Side-chain swaps in a nanobody against TnpV

The target is the TnpV protein from Blautia, possibly just one domain of it. The site is largely helical, with some adjoining loops, and mixes hydrophobic and charged side chains.

Target sequence: MEEEKKKCYYRSMGNKRGFERAAGLEADRRLMESYYPRRAGLLKALVTDECDRLEYEGSFIYDEYPDRRNIERICREISSQAREYPELQAMEKKEEGEAELLDEFIGALFCQEIHQRRCMRKLLR

The binder, a 119-residue nanobody, starts as: QVKLQESGGGLVQPGESLTLSCAVSVRISDALRMGWYRQAPGKQREMVASIFRNGFTSYLDSVKGRFTVSRDNTKNTVKLQMNSLKPEDTAIYYCNAFIIYGGSADNYWGQGTQVTVSS

Predicted starting complex, target first:
């Protein structure tokens, strides 16, 4: 529904060149994702799902300077969801004081996904 | 509004197979992830199998290799193929979907279907 609405919105704006470039980039992105190792693919799916929830007019992910506290809050929510999946549990912190490897990957993937969406929005302007 | 209805449960012998099905009242192509949970008497509900919109799946370790989750967007259903069933698989199985509807994301649950594997 939301993805179909986004496609209709962009067509109604009359930006055919931007839409064609965006479609090509999206196809290549899906191709690259098909190469993801299993744990990375599951993390990417969780991150993408959360970013799809945040894909709306006025979302903080499109602020000129997104608030770090919002980014950190979302990453904690993703980390909490990841605990349901055995493939991701092995990445949890084992000792007090150790950096959470899972949390670092989630942060990197989330910021990369937001960056990609921000680039796509500029392309479709 | 969003309604999930499971079917396909029953009583089987060890080693037999069952297929659970879940009919969803809204388009599942918009679901962020879907799957199956189970709850045995006296135990916490646990994730059994999940399928994400991008096609990646996750399974509880004890069912991996025996159970397969799939979604059919044209029939608006999610299925769980359960092979080589064991008495330990006895539980109520619940369909679950995480869906954005009306601007907010939420988990929706079916009422459950009983699976009993005789000992």
């Amino acid at each position: 529904m939301e993805e179909e609405k986004k496609k209709c919105y962009y067509r109604s704006m009359g930006n055919k060149r931007g839409f064609e470039r965006a479609a090509g980039l999206e196809a290549d992105r899906r191709l690259m994702e098909s190469y993801y190792p299993r744990r990375a693919g599951l993390l990417k799916a969780l991150v993408t799902d959360e970013c799809d929830r945040l894909e709306y007019e006025g979302s903080f992910i499109y602020d000129e300077y997104p608030d770090r506290r919002n980014i950190e809050r979302i990453c904690r929510e993703i980390s909490s969801q990841a605990r349901e999946y055995p493939e991701l549990q092995a990445m949890e912190k084992k000792e007090e004081g150790e950096a959470e490897l899972l949390d670092e990957f989630i942060g990197a993937l989330f910021c990369q996904e937001i960056h990609q969406r921000r680039c796509m929005r500029k392309l479709l302007r | 509004q969003v309604k999930l209805q499971e079917s396909g449960g029953g009583l089987v012998q060890p080693g037999e197979s069952l297929t659970l099905s879940c009919a969803v009242s809204v388009r599942i192509s918009d679901a962020l992830r879907m799957g199956w949970y189970r709850q045995a008497p006296g135990k916490q509900r646990e994730m059994v199998a999940s399928i994400f919109r991008n096609g990646f799946t996750s399974y509880l370790d004890s069912v991996k290799g025996r159970f397969t989750v799939s979604r059919d967007n044209t029939k608006n259903t999610v299925k769980l193929q359960m092979n080589s069933l064991k008495p330990e698989d006895t539980a109520i199985y619940y369909c679950n979907a995480f869906i954005i509807y009306g601007g907010s994301a939420d988990n929706y649950w079916g009422q459950g279907t009983q699976v009993t594997v005789s000992s």

Numbering runs sequentially along each chain, without an antibody scheme. All structures and binding outcomes here are computed predictions, with no experiment behind them.

At the outset, binder F52 and F56 in CDR2, the second binding loop, cover the target's hydrophobic patch around L42. Binder R33 and R53 form salt bridges with target D49 and D52, respectively. Each mutant is built on the best design so far and compared with it.

1. The first mutant swaps S to D at position 58 (CDR2) and A to W at position 105 (CDR3). Binder S58 hydrogen-bonds to target E87, and binder A105 rests against target R53. The predicted verdict is strongly destabilizing for binding, so neither swap stays. No reliable pose emerges. Aspartate may repel target E87, and tryptophan may be too large for alanine's place.

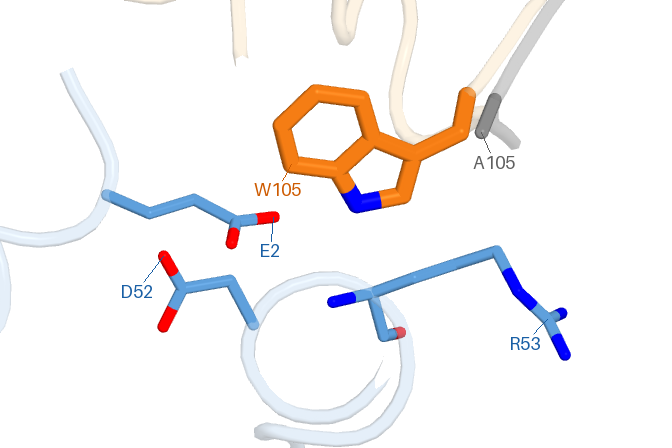
A to W at binder position 105, laid onto the earlier pose near target D52 and R53, with the old side chain gray, the new orange and target residues blue. Only one of the repeated predictions is pictured each time, with dashes for its possible hydrogen bonds; a bond that most other predictions lack is treated as absent in the text.

2. Next come S to W at position 50 and T to I at position 57, both in CDR2. Binder S50 grazes target Y85, while the backbone of binder T57 hydrogen-bonds to target R38. Predicted engagement is greatly reduced, and both are dropped. The placement becomes uncertain. Isoleucine could still make a backbone bond, so crowding by tryptophan is a plausible, unproven cause.

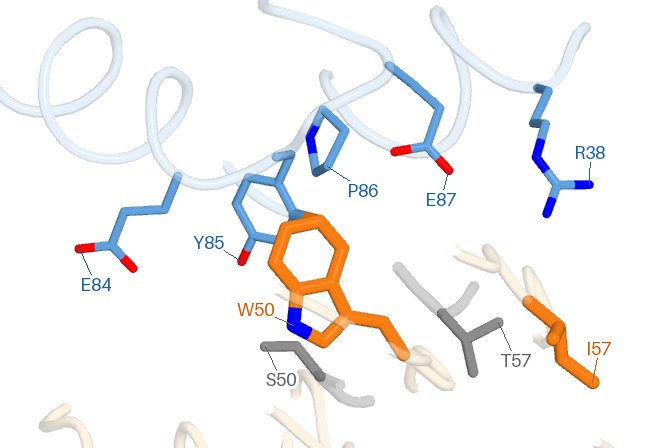
S to W at binder position 50 and T to I at 57, near target R38 and Y85.

3. This mutant swaps R to Y at position 27 (CDR1) and S to Y at position 58. Binder R27 has no lasting target contact, whereas binder S58 bonds to target E87. The nanobody is predicted to become a much weaker binder, and the swaps are discarded. With no dependable pose to inspect, we can only suspect that a ring overfills the serine's space.

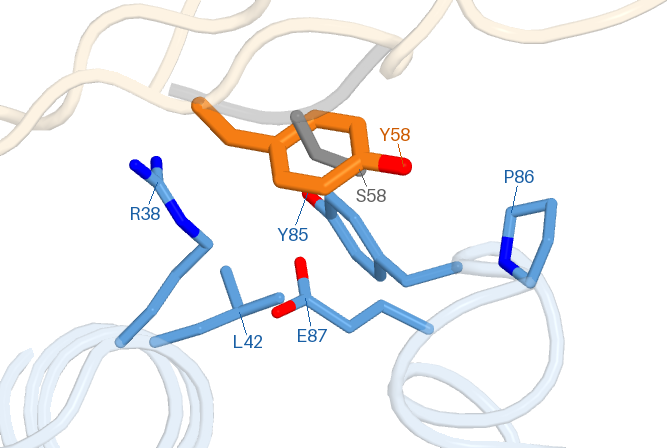
S to Y at binder position 58, near target L42, Y85 and E87.

4. Now take F to V at position 56 and I to F at position 100 (CDR3). Binder F56 lies against target R38, G41 and L42, and binder I100 brushes target D52. The mutant is expected to hold on more loosely, so it is set aside. Valine reaches only target L42, and the new phenylalanine finds no steady partner. Lost coverage probably outweighs the contacts gained by binder F52 with target D49 and binder S58 with target L42.

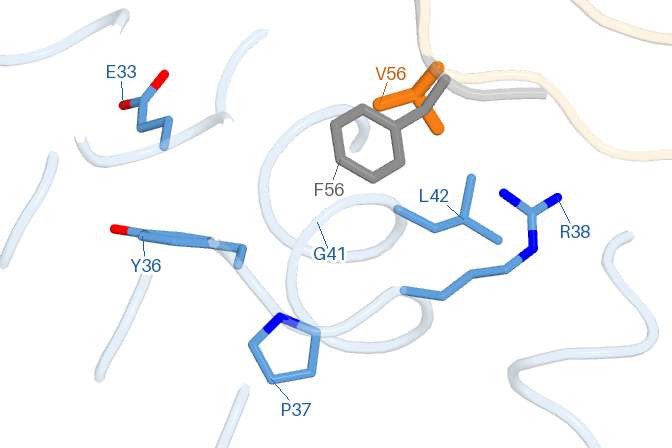
F to V at binder position 56, near target R38, G41 and L42.

5. Here T to I at position 57 joins S to D at position 58. The original residues bond to target R38, through the backbone, and to target E87, respectively. The computed effect is highly unfavorable for binding, and neither is kept. No trustworthy pose results. Acid beside acid is again a possible cause, though neither swap has been tested alone.

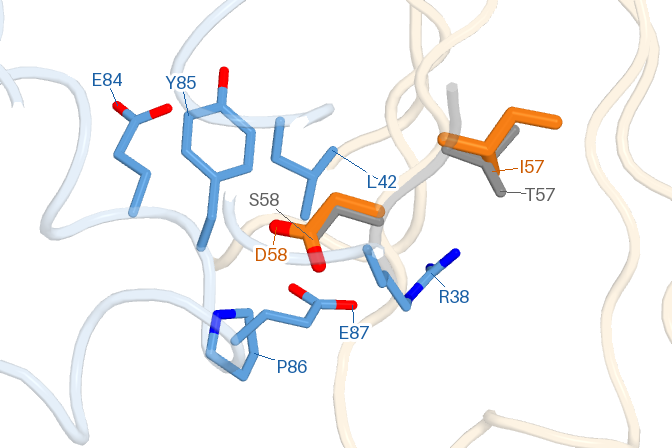
T to I at binder position 57 and S to D at 58, laid onto the earlier pose near target R38 and E87.

6. Consider L to F at position 32 (CDR1) with F to R at position 98 (CDR3). Binder L32 touches target D49 and D52, while binder F98 has no steady contact. In predicted binding, this mutant outperforms the best design so far and replaces it. Binder F32 touches target D49, and binder R98 just reaches target Q81. New links join binder R33 to target Y85 and framework K64 to target E87. Extra positive charge may suit this acid-rich surface.

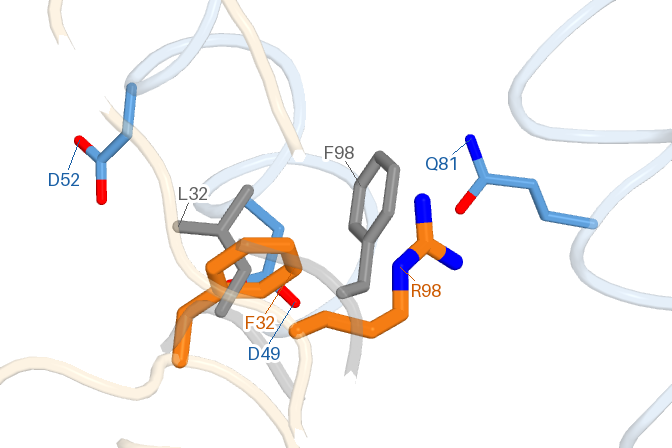
L to F at binder position 32 and F to R at 98, near target D49, D52 and Q81.

7. The next swaps are Y to D at position 59 (CDR2) and I to R at position 100. Binder Y59 skims target R38, P86 and E87, and binder I100 now rests on target D52 and R53. The predicted verdict is neutral for binding, so the best design so far stands. Binder D59 forms a salt bridge with target R38 and a backbone bond to target E87, but brings like charge near that glutamate. Binder R100 bonds to target D52's backbone and touches target R53. Gains and repulsion may cancel.

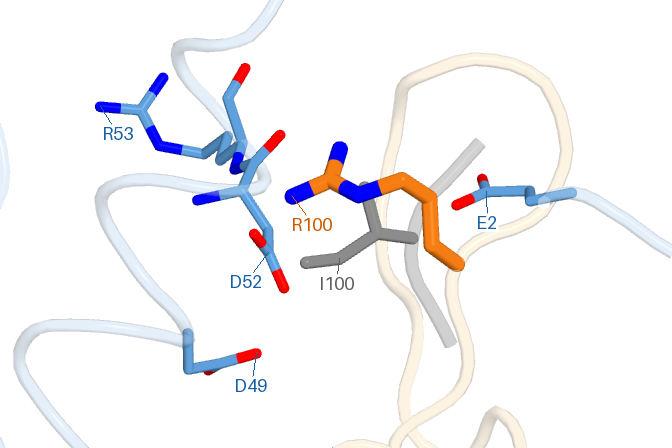
I to R at binder position 100, near target D52 and R53.

8. This mutant swaps F to Y at position 52 and N to R at position 54 (CDR2). Binder F52 nestles among target L42, A45, L46 and Y85, while binder N54 touches target E33 and bonds to target G41's backbone. Modelled engagement falls sharply, and both are rejected. The pose is unresolved. Burying a hydroxyl among hydrophobic groups could be costly, as could losing asparagine's compact fit.

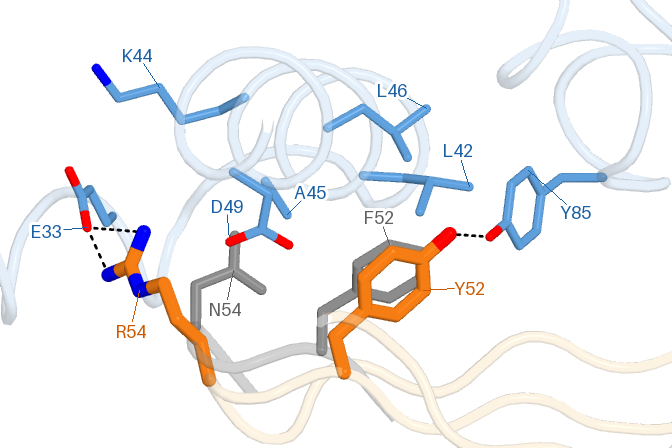
F to Y at binder position 52 and N to R at 54, near target E33, L42, A45 and L46.

9. Next are F to W at position 52 and S to G at position 58. Binder F52 occupies the hydrophobic patch, and binder S58 touches target Y85 while bonding to target E87. The prediction is a far weaker binder, so neither carries forward. No convincing pose is found. Glycine removes the hydroxyl and may loosen the loop, while tryptophan may fit less well.

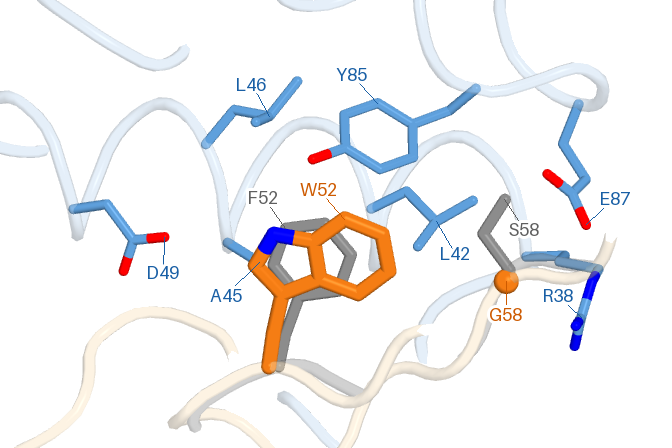
F to W at binder position 52 and S to G at 58, laid onto the earlier pose near target L42, L46, Y85 and E87.

10. Take F to V at position 32 with F to R at position 56. Binder F32 contacts target D49, and binder F56 covers target Y36, R38 and G41. The mutant is expected to hold on much more loosely and is abandoned. Its placement is unreliable, but arginine would plausibly put positive charge beside target R38 while removing a useful ring.

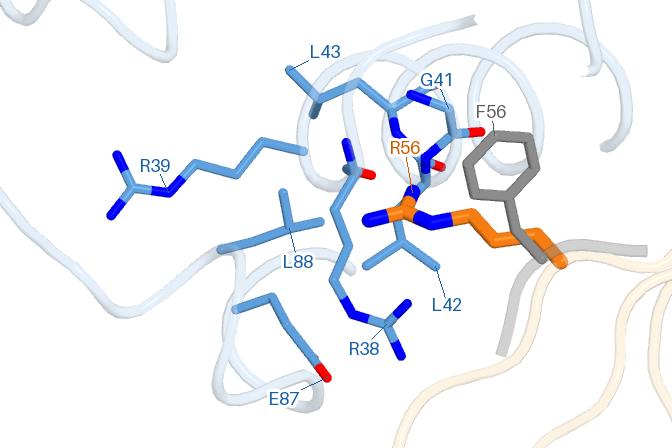
F to R at binder position 56, laid onto the earlier pose near target R38, G41 and L42.

11. Here the swaps are F to W at position 52 and F to Y at position 56. The old rings meet the target's L42 patch and its Y36, R38 and G41, respectively. The predicted effect is very unfavorable for binding, and both phenylalanines stay. Binder W52 keeps the same partners, while binder Y56 touches target G41 and L42 and bonds to target E33's backbone. Binder N54 loses its bond to target G41, and binder K64 its salt bridge. The larger rings may shift the interface.

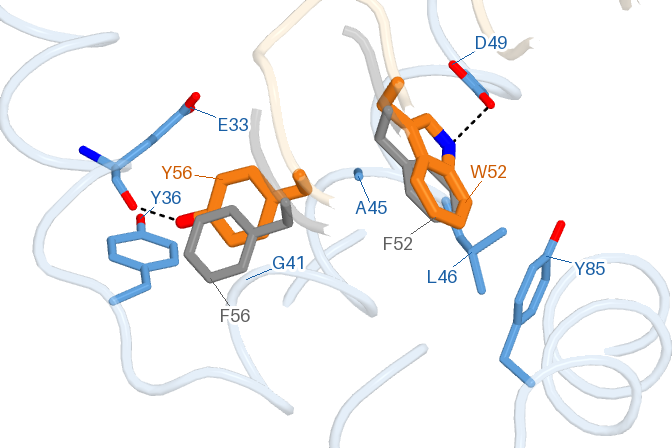
F to W at binder position 52 and F to Y at 56, near target E33, G41, L46 and Y85.

12. Now come N to W at position 54 and R to S at position 98. Binder N54 meets target E33 and G41, and binder R98 lightly touches target Q81. In predicted binding, the mutant falls far short of the best design so far and is dropped. Tryptophan spreads across target R30, E33, K44, A45 and T48, serine contacts nothing steadily, and binder F56 leaves target Y36. Added surface apparently cannot replace the lost backbone bond or charge.

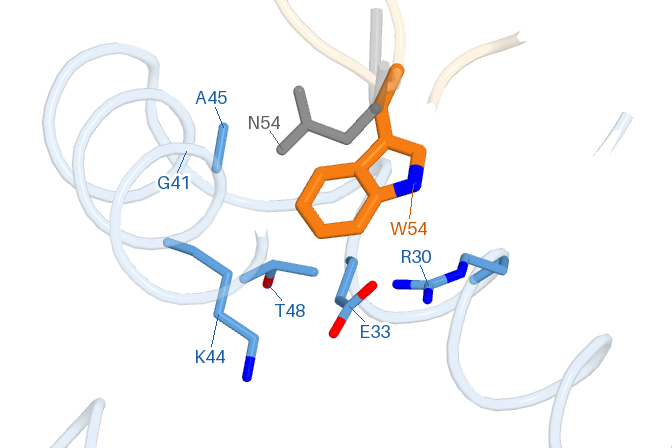
N to W at binder position 54, near target R30, E33, K44, A45 and T48.

13. This mutant swaps R to H at position 33 (CDR1) and S to N at position 58. Binder R33 pairs with target D49 and bonds to target Q81 and Y85, while binder S58 meets target Y85 and E87. The computed verdict is strongly destabilizing for binding, so neither remains. Histidine retains only target Y85; asparagine touches that ring and bonds to target E87's backbone. Hydrogen bonds from binder Y37 to target E84 and binder N54 to target G41 disappear. These combined polar losses may explain the drop.

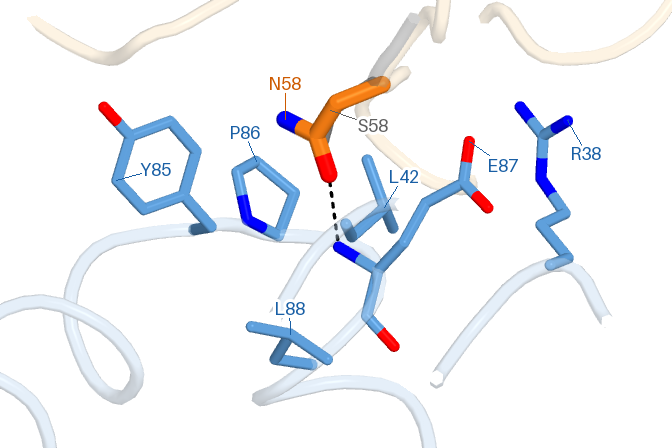
S to N at binder position 58, near target Y85 and E87.

14. Next are F to L at position 32 and I to V at position 99 (CDR3). Binder F32 touches target D49, while binder I99 has no steady partner. Predicted engagement is comparable, leaving the best design so far unchanged. Leucine still meets target D49, and valine makes no lasting contact. Since restoring leucine appears to cost little, arginine 98 may have mattered more in mutant 6.

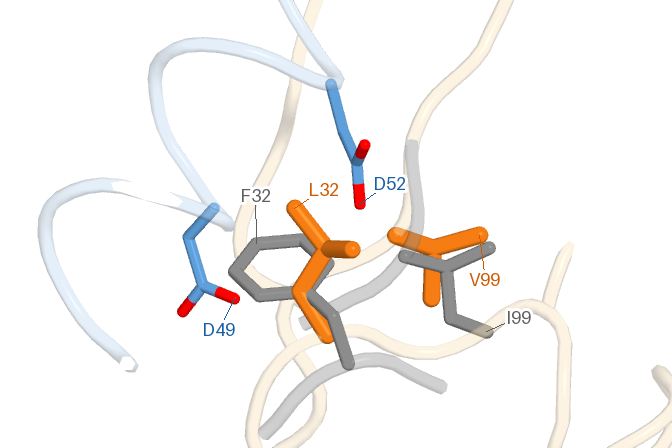
F to L at binder position 32 and I to V at 99, with target D49 and D52.

15. Consider I to L at position 100 and G to Q at position 103, both in CDR3. Binder I100 lies against target D52 and R53, and binder G103 grazes target R53 and Y56. The nanobody is predicted to become a tighter binder, and both swaps are adopted. Leucine keeps target R53, while glutamine settles against target Y56. Binder F32 also reaches target D52, binder M47 target P86, and binder S58 target L42. Broader packing may outweigh binder R33's lost bond to target Y85.

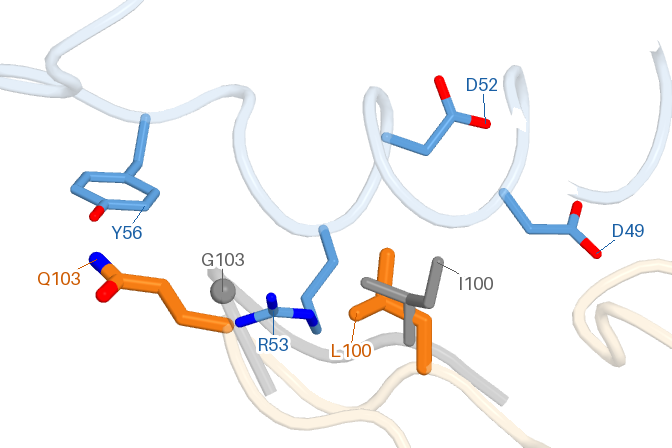
I to L at binder position 100 and G to Q at 103, near target R53 and Y56.

16. This mutant swaps R to K at position 33 and Y to H at position 59. Binder R33 pairs with target D49 and bonds to target Q81, while binder Y59 brushes target P86 and E87. The mutant is expected to hold on more tightly and becomes the best design so far. Lysine lies against target Y85, and histidine makes a backbone bond to target E87. Binder R98 now bonds to target Q81, and binder R53 pairs with target D49 as well as D52. These neighbors may compensate for the departed arginine.

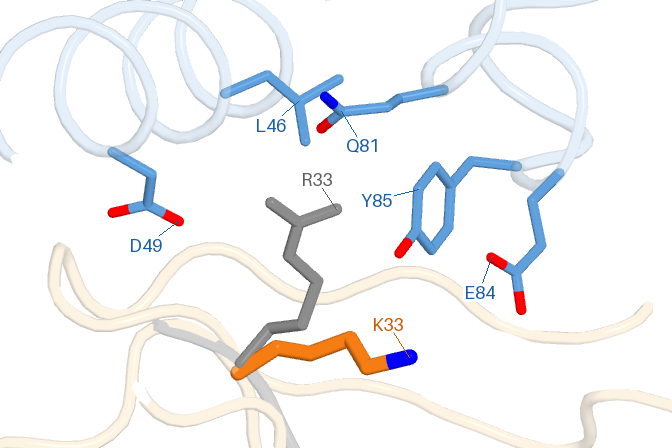
R to K at binder position 33, near target D49, Q81 and Y85.

Mutant 16, carrying the swaps from mutants 6 and 15 too, is the overall best. It has a confidently modelled interface and far better predicted binding than the start.

Final sequence: QVKLQESGGGLVQPGESLTLSCAVSVRISDAFKMGWYRQAPGKQREMVASIFRNGFTSHLDSVKGRFTVSRDNTKNTVKLQMNSLKPEDTAIYYCNARILYGQSADNYWGQGTQVTVSS

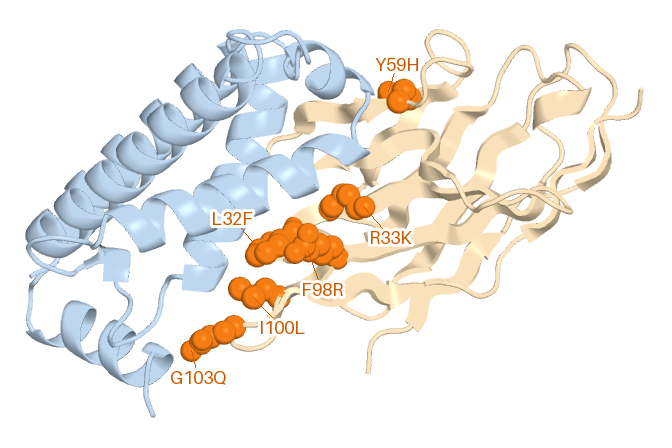
The final complex, with the target pale blue, the binder pale orange and side chains that differ from the start as orange spheres.

The predictions favor a compact CDR2 core: phenylalanines at binder positions 52 and 56 over the target's L42 patch, asparagine at 54 beside target E33 and G41, and serine at 58 bonding to target E87. Around it, they favor positive side chains, with binder R53 facing target D49 and D52, K64 facing target E87, and R98 reaching target Q81. Binder Y37 adds a hydrogen bond to target E84. Lysine at 33, histidine at 59, leucine at 100 and glutamine at 103 complete the preferred set, while position 32 appears to accept phenylalanine or leucine.

The predictions argue against enlarging the core residues, shrinking or charging position 56, and replacing serine 58. Because every mutant pairs two swaps, these preferences for individual positions remain inferences.